# Reading a minibinder interface on the chi subunit of DNA polymerase III

A phenylalanine sits among the arginines and lysines of one helix in the chi subunit of DNA polymerase III, making an oily patch on a positively charged face. That helix and the strands beside it form the target site for a 72-residue minibinder. Every structure and binding effect described here is a prediction, and nothing has been measured.

Target sequence: MNMNAQFFVLKQQDESLAKPDDHLALAAQIAADQYRLGQRVFICVDNENTAFAIDETLWAFDPDSFVPHNLQGEGPKGGAPVEIGTTPPVGNRKVLINLANNLPDFIRRFNQVFDFVPVEAVAKQAARERFKKLRQLGANITTQDINN

Starting binder: SEQEEQERLEAEAADYLELFTSLEELQEYMEEGEGEWAALQELKAKGELTDQQKFMYVLFAMGAEILAEAAQ

Folding the sequences together gives this model.
């Protein structure tokens, strides 16, 4: 019914120190937290390189934390609690973690969206466009600064 | 009500403005948006703004105010 979206705003004063993947560890932590709350999560990516990067991050980010995850099309029937992909997930998943440049066209399936505002100017403008789209969709949007 | 709508639009625009990290970035955004801002002002005078256009109008108005205050 009601969609909630939270934008994590990366605050790096020196843009030259910003890296393209600064938010992957945060995305993995969010996925872990949502899994521990009993949620099934979809991590949306737009290419294979990003899929492999977040997959590796989930594997490595906290050696004491186990988060069952798989790439879309792999894993058990119905997919792991955290699934990474580009197309509509099979089954009911309420949580989206967006790592794609554009919102997926199946975004209305989710009632909780996590998104990121990178420091790099082009990616930041894309995030501002996603904000406007989520507002048009009627999402309740909040922001949280992430200081590095 | 109109008051409630305006308060909502201002709160949403304030959240959007949190996505800017400097006055220089906001100024560049406003400069790139000058054509859109002018078009929105014309539509507002005719009473023809959609909801998203009302949001954008409020956003540009608040951005212009921030930049004007910073120039003092």
């Amino acid at each position: 019914m009601n969609m909630n979206a939270q934008f994590f705003v990366l605050k790096q004063q020196d843009e030259s120190l910003a890296k393209p993947d600064d938010h992957l560890a945060l995305a993995a932590q969010i996925a872990a937290d949502q899994y521990r709350l009993g949620q099934r999560v979809f991590i949306c990516v737009d290419n294979e390189n990003t899929a492999f990067a977040i997959d590796e991050t989930l594997w490595a980010f906290d050696p004491d934390s186990f988060v069952p995850h798989n790439l879309q099309g792999e894993g058990p029937k119905g997919g792991a609690p955290v699934e990474i992909g580009t197309t509509p997930p099979v089954g009911n998943r309420k949580v989206l973690i967006n790592l794609a440049n554009n919102l997926p066209d199946f975004i209305r399936r989710f009632n909780q969206v996590f998104d990121f505002v990178p420091v790099e100017a082009v990616a930041k403008q894309a995030a501002r466009e996603r904000f406007k789209k989520l507002r048009q969709l009627g999402a309740n949007i909040t922001t949280q600064d992430i200081n590095n | 009500s109109e008051q409630e709508e305006q308060e909502r639009l201002e709160a949403e625009a304030a959240d959007y403005l949190e996505l800017f990290t400097s006055l220089e970035e906001l100024q560049e955004y406003m400069e790139e948006g000058e054509g859109e801002w002018a078009a929105l002002q014309e539509l507002k005078a005719k009473g023809e703004l959609t909801d998203q256009q009302k949001f954008m109008y409020v956003l540009f108005a608040m951005g212009a105010e921030i930049l004007a205050e910073a120039a003092q």

The binder's first helix lays D15, Y16 and L19 against that phenylalanine, target F131. The following loop and second helix meet target K124 and R128, while the third helix covers target K132, R135 and Q136. Each mutant is made from the running best, initially the starting binder, and compared with it.

## The loop and the third helix

F20Q ranks far worse. In the starting binder, the ring of loop residue F20 rests against target R128, whose flat guanidinium group and long aliphatic stem both suit an aromatic partner. The mutant cannot be placed reliably on the target, so there are no new contacts to read. Presumably a flexible amide is a poor substitute for the ring.

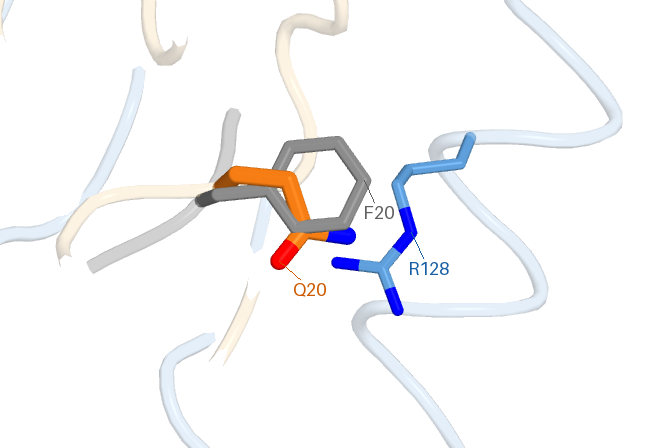
F20Q beside target R128, with the mutant laid onto the earlier pose, the old side chain in gray, the new one in orange and the target in blue. Only one of the repeated predictions is pictured each time, with dashes for its possible hydrogen bonds; the discussion ignores those that don't recur across predictions.

Q52H, in the third helix, also ranks far worse. The glutamine hydrogen-bonds to target R135 and the backbone of K132, and leans on Q136. The histidine instead lies against target W59 and hydrogen-bonds to it, while binder E18 and L19 lose their contacts with target K11 and V117, respectively. This suggests that the whole binder has shifted.

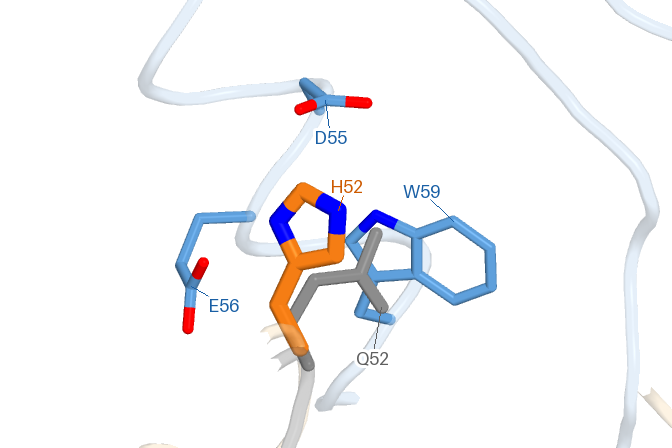
Q52H with target D55, E56 and W59, the old binder laid onto the new pose.

Back in the loop, T21A ranks far below the running best. Threonine makes a hydrogen bond to target K124, whereas alanine has no hydroxyl and only grazes the lysine. That small polar link seems to matter, though threonine may also help shape the loop.

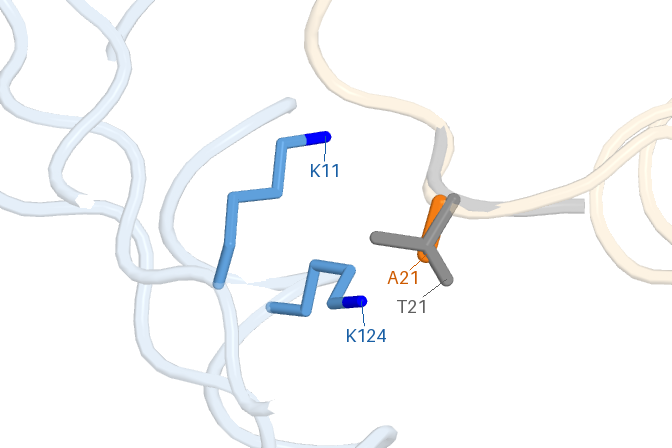
T21A with target K11 and K124.

## Around the target's phenylalanine

D15E ranks better and becomes the running best. The aspartate lies against target F131. Glutamate keeps that contact and adds hydrogen bonds to both the backbone and the side chain of target T143, so its extra methylene probably supplies the reach to the strand. Nearby, binder T21 gains contact with target K11, while the backbone of binder E18 loses its hydrogen bond to that lysine.

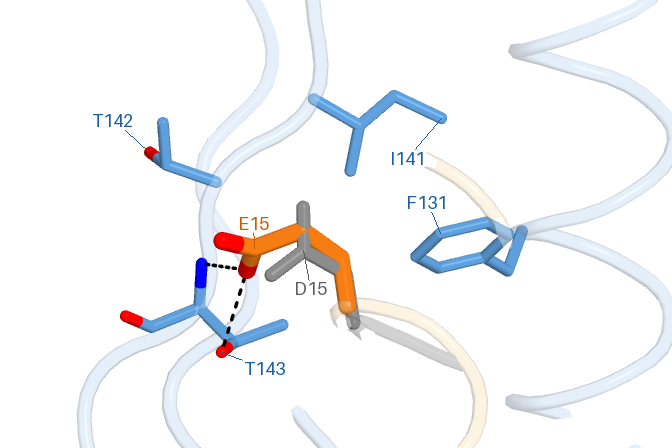
D15E with target F131, I141, T142 and T143.

E15Y, at the same position, ranks far worse. The glutamate bridges target F131 and T143, but the tyrosine mutant has no dependable binding mode. A ring might look like a natural neighbour for F131, yet it is probably too bulky here and cannot reproduce the carboxylate's hydrogen bonds.

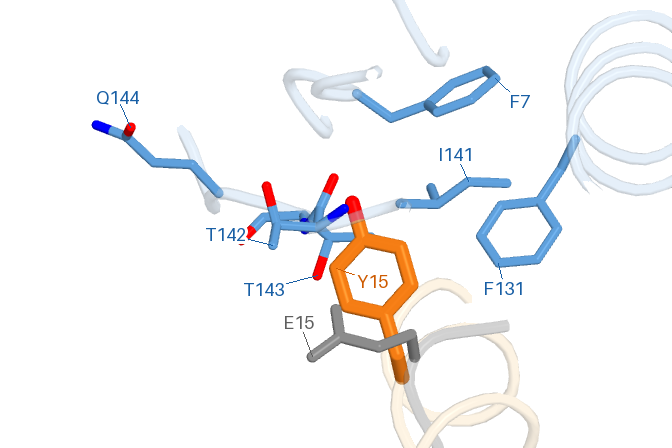
E15Y laid onto the earlier pose, with target F7, F131 and I141 through Q144.

With Y16T, the design ranks far worse. Binder Y16 spans target R128, F131 and K132, covering a full turn of the helix, and without it the binder's placement becomes uncertain. Short, beta-branched threonine is unlikely to cover that surface and is also less comfortable in a helix.

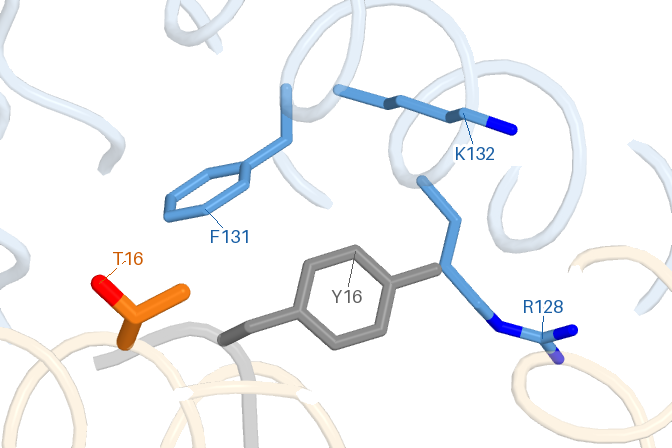
Y16T with target R128, F131 and K132.

## The second and third helices

Q52R ranks far worse than the running best. In place of glutamine's hydrogen bonds to target K132 and R135, arginine makes only glancing contact with R135 and Q136, and binder M56 comes away from target K132. Repulsion from this basic patch may contribute. Since histidine also does poorly, the simpler inference is that the position depends on the size and bonding geometry of glutamine's amide.

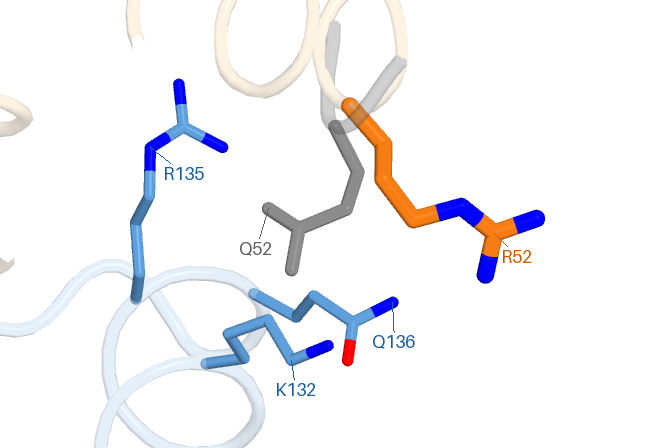
Q52R with target K132, R135 and Q136.

A39E, in the second helix, ranks better and is carried forward with D15E. Neither alanine nor glutamate makes lasting contact with the target here, and the one change at the interface is that binder E18 now touches target T143. The contacts do not really explain the gain, although added negative charge might help at a distance against a basic site.

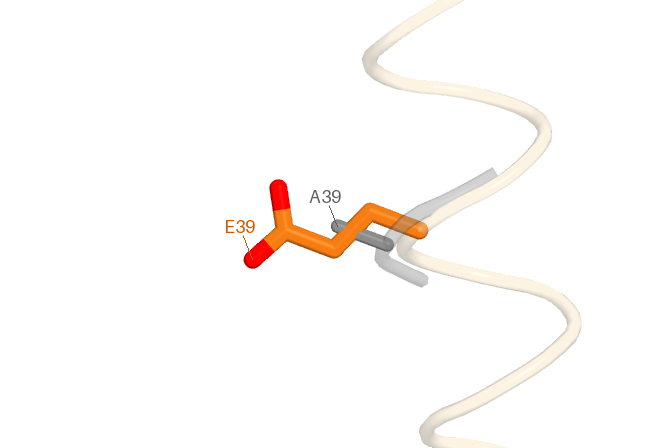
A39E, with no target residue near enough to be drawn.

## The polar rim

E15N ranks far worse. Glutamate touches target F131 and T142 and hydrogen-bonds to T143. Asparagine stays against F131 but bonds to the backbone of target I141 instead. Aspartate and asparagine are both a methylene shorter than glutamate and both miss T143, which argues that reach matters. Losing the charge may add to the cost.

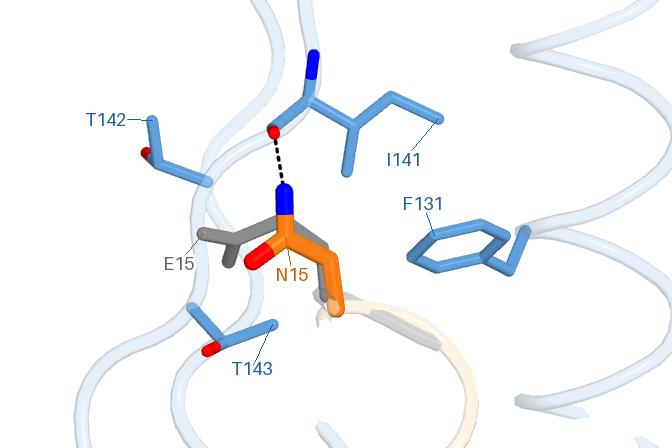
E15N with target F131, I141, T142 and T143.

T21E ranks worse, though the drop is smaller than with alanine. Threonine touches target K11 and hydrogen-bonds to K124, while glutamate forms a salt bridge with K124 and gives up K11. Taken together, the mutants here suggest that a compact hydroxyl-bearing residue fits this loop better than either a bare methyl or a long acid, even one that finds a charged partner.

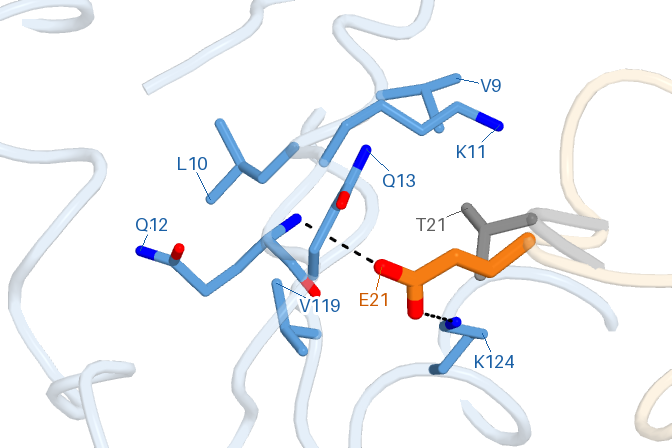
T21E with target V9 through Q13, V119 and K124.

R8D leaves the ranking about where it was, and the running best keeps its arginine. Binder R8 sits near target R135, positive beside positive. Aspartate removes that pairing but finds no consistent partner of its own. The repulsion is probably mild, as it can be between flexible side chains in water.

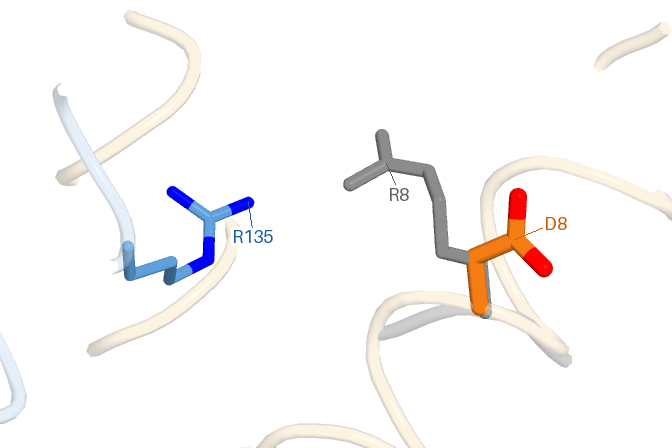
R8D with target R135.

E18K ranks better and joins the running best. Binder E18 touches target T143 but carries its negative charge close to target D145. Lysine keeps the T143 contact and removes the mismatch, although no salt bridge to D145 appears. The backbone of binder E15 also gains a hydrogen bond to T143, and binder F55 settles against target K132. Relief of repulsion plausibly lets the first helix sit more snugly along the strand.

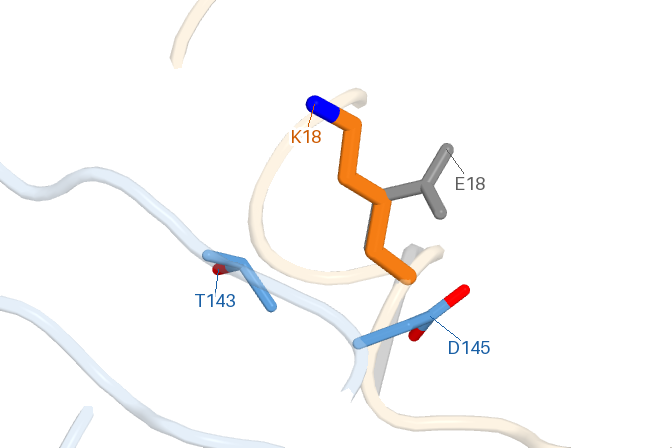
E18K with target T143 and D145.

## Along the face of the first helix

L19W ranks far worse. Binder L19 nestles among target V117, F131, T143 and R128, where the helix meets the strands. With tryptophan, no trustworthy arrangement of the complex emerges. The likely reason is steric, since a hollow that fits leucine need not have room for a rigid indole.

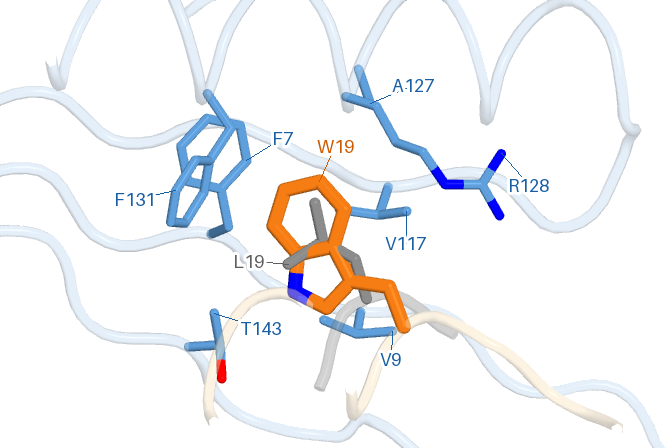
L19W with target F7, V9, V117, A127, R128, F131 and T143.

R8Y ranks about level with the running best and is not kept. Tyrosine removes the positive charge near target R135 without making a stable contact, and binder F55 loses touch with target K132. With basic, acidic and aromatic residues all ranking alike, binder position 8 appears to contribute little.

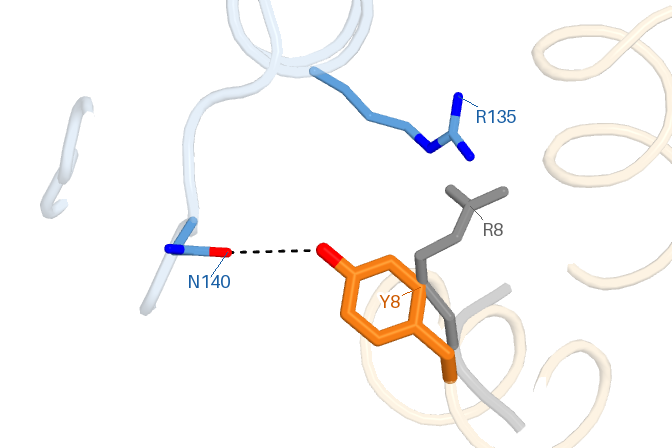
R8Y with target R135 and N140.

E12D makes no real difference to the ranking, so glutamate stays. Either acid lies against target R135 and forms a salt bridge with it, although in the mutant binder L19 slips off target V117. Length seems less critical here than at binder position 15, perhaps because an arginine side chain can move to meet its partner while a strand backbone cannot.

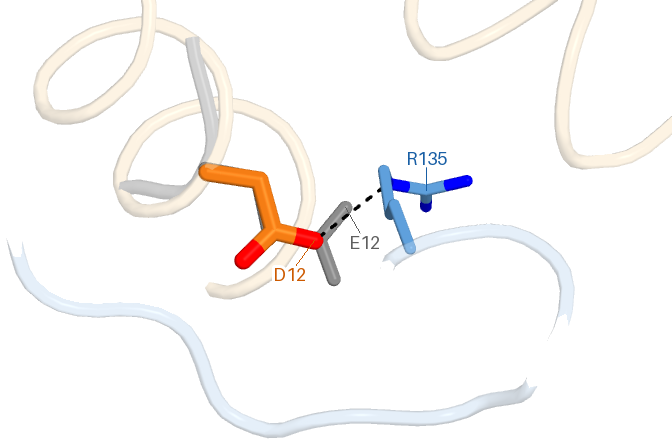
E12D with target R135.

Y16F ranks about the same, and the tyrosine is retained. Phenylalanine covers target R128, F131 and K132 just as tyrosine does, while binder M56 takes over from F55 against target K132. Set beside Y16T, this suggests that the ring does the work and the hydroxyl is dispensable.

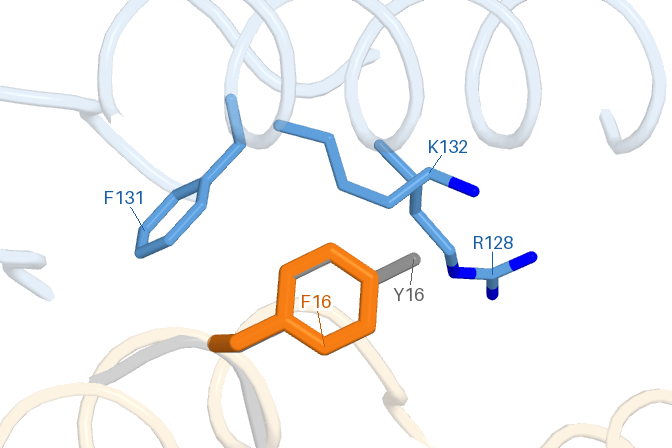
Y16F with target R128, F131 and K132.

## The whole interface

The best design overall is D15E+E18K+A39E. It ranks far better than the starting binder, and its interface is predicted with confidence.

Final binder: SEQEEQERLEAEAAEYLKLFTSLEELQEYMEEGEGEWAELQELKAKGELTDQQKFMYVLFAMGAEILAEAAQ

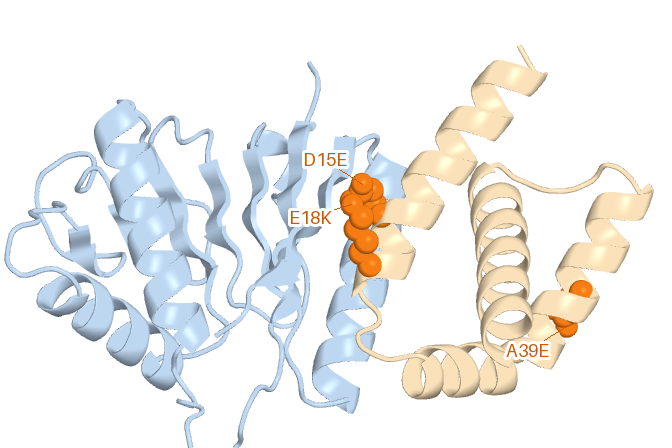
The final complex, with the target in pale blue, the binder in pale orange and the side chains of D15E+E18K+A39E as orange spheres.

The predictions favor a closely fitted nonpolar centre over target F131 and R128. On the binder, that means an aromatic ring at position 16, either tyrosine or phenylalanine, with leucine at 19 and phenylalanine at 20. Smaller polar replacements for those rings, or tryptophan for the leucine, are expected to weaken binding sharply.

Around that centre, they favor polar side chains of particular lengths: binder E15 reaching target T143, T21 meeting target K124, and Q52 bonding to target R135. Shortening position 15 or making it aromatic is disfavored, as are alanine or glutamate at 21 and histidine or arginine at 52.

The preferred charge depends on the neighbourhood. Either acid at binder position 12 suits target R135, whereas lysine is favored over glutamate at 18, beside target D145. Binder E25 and D51 also form salt bridges with the target's basic helix, though no mutant tests them. Binder position 8 tolerates every residue tried, and glutamate at 39 is favored for reasons the contacts leave open.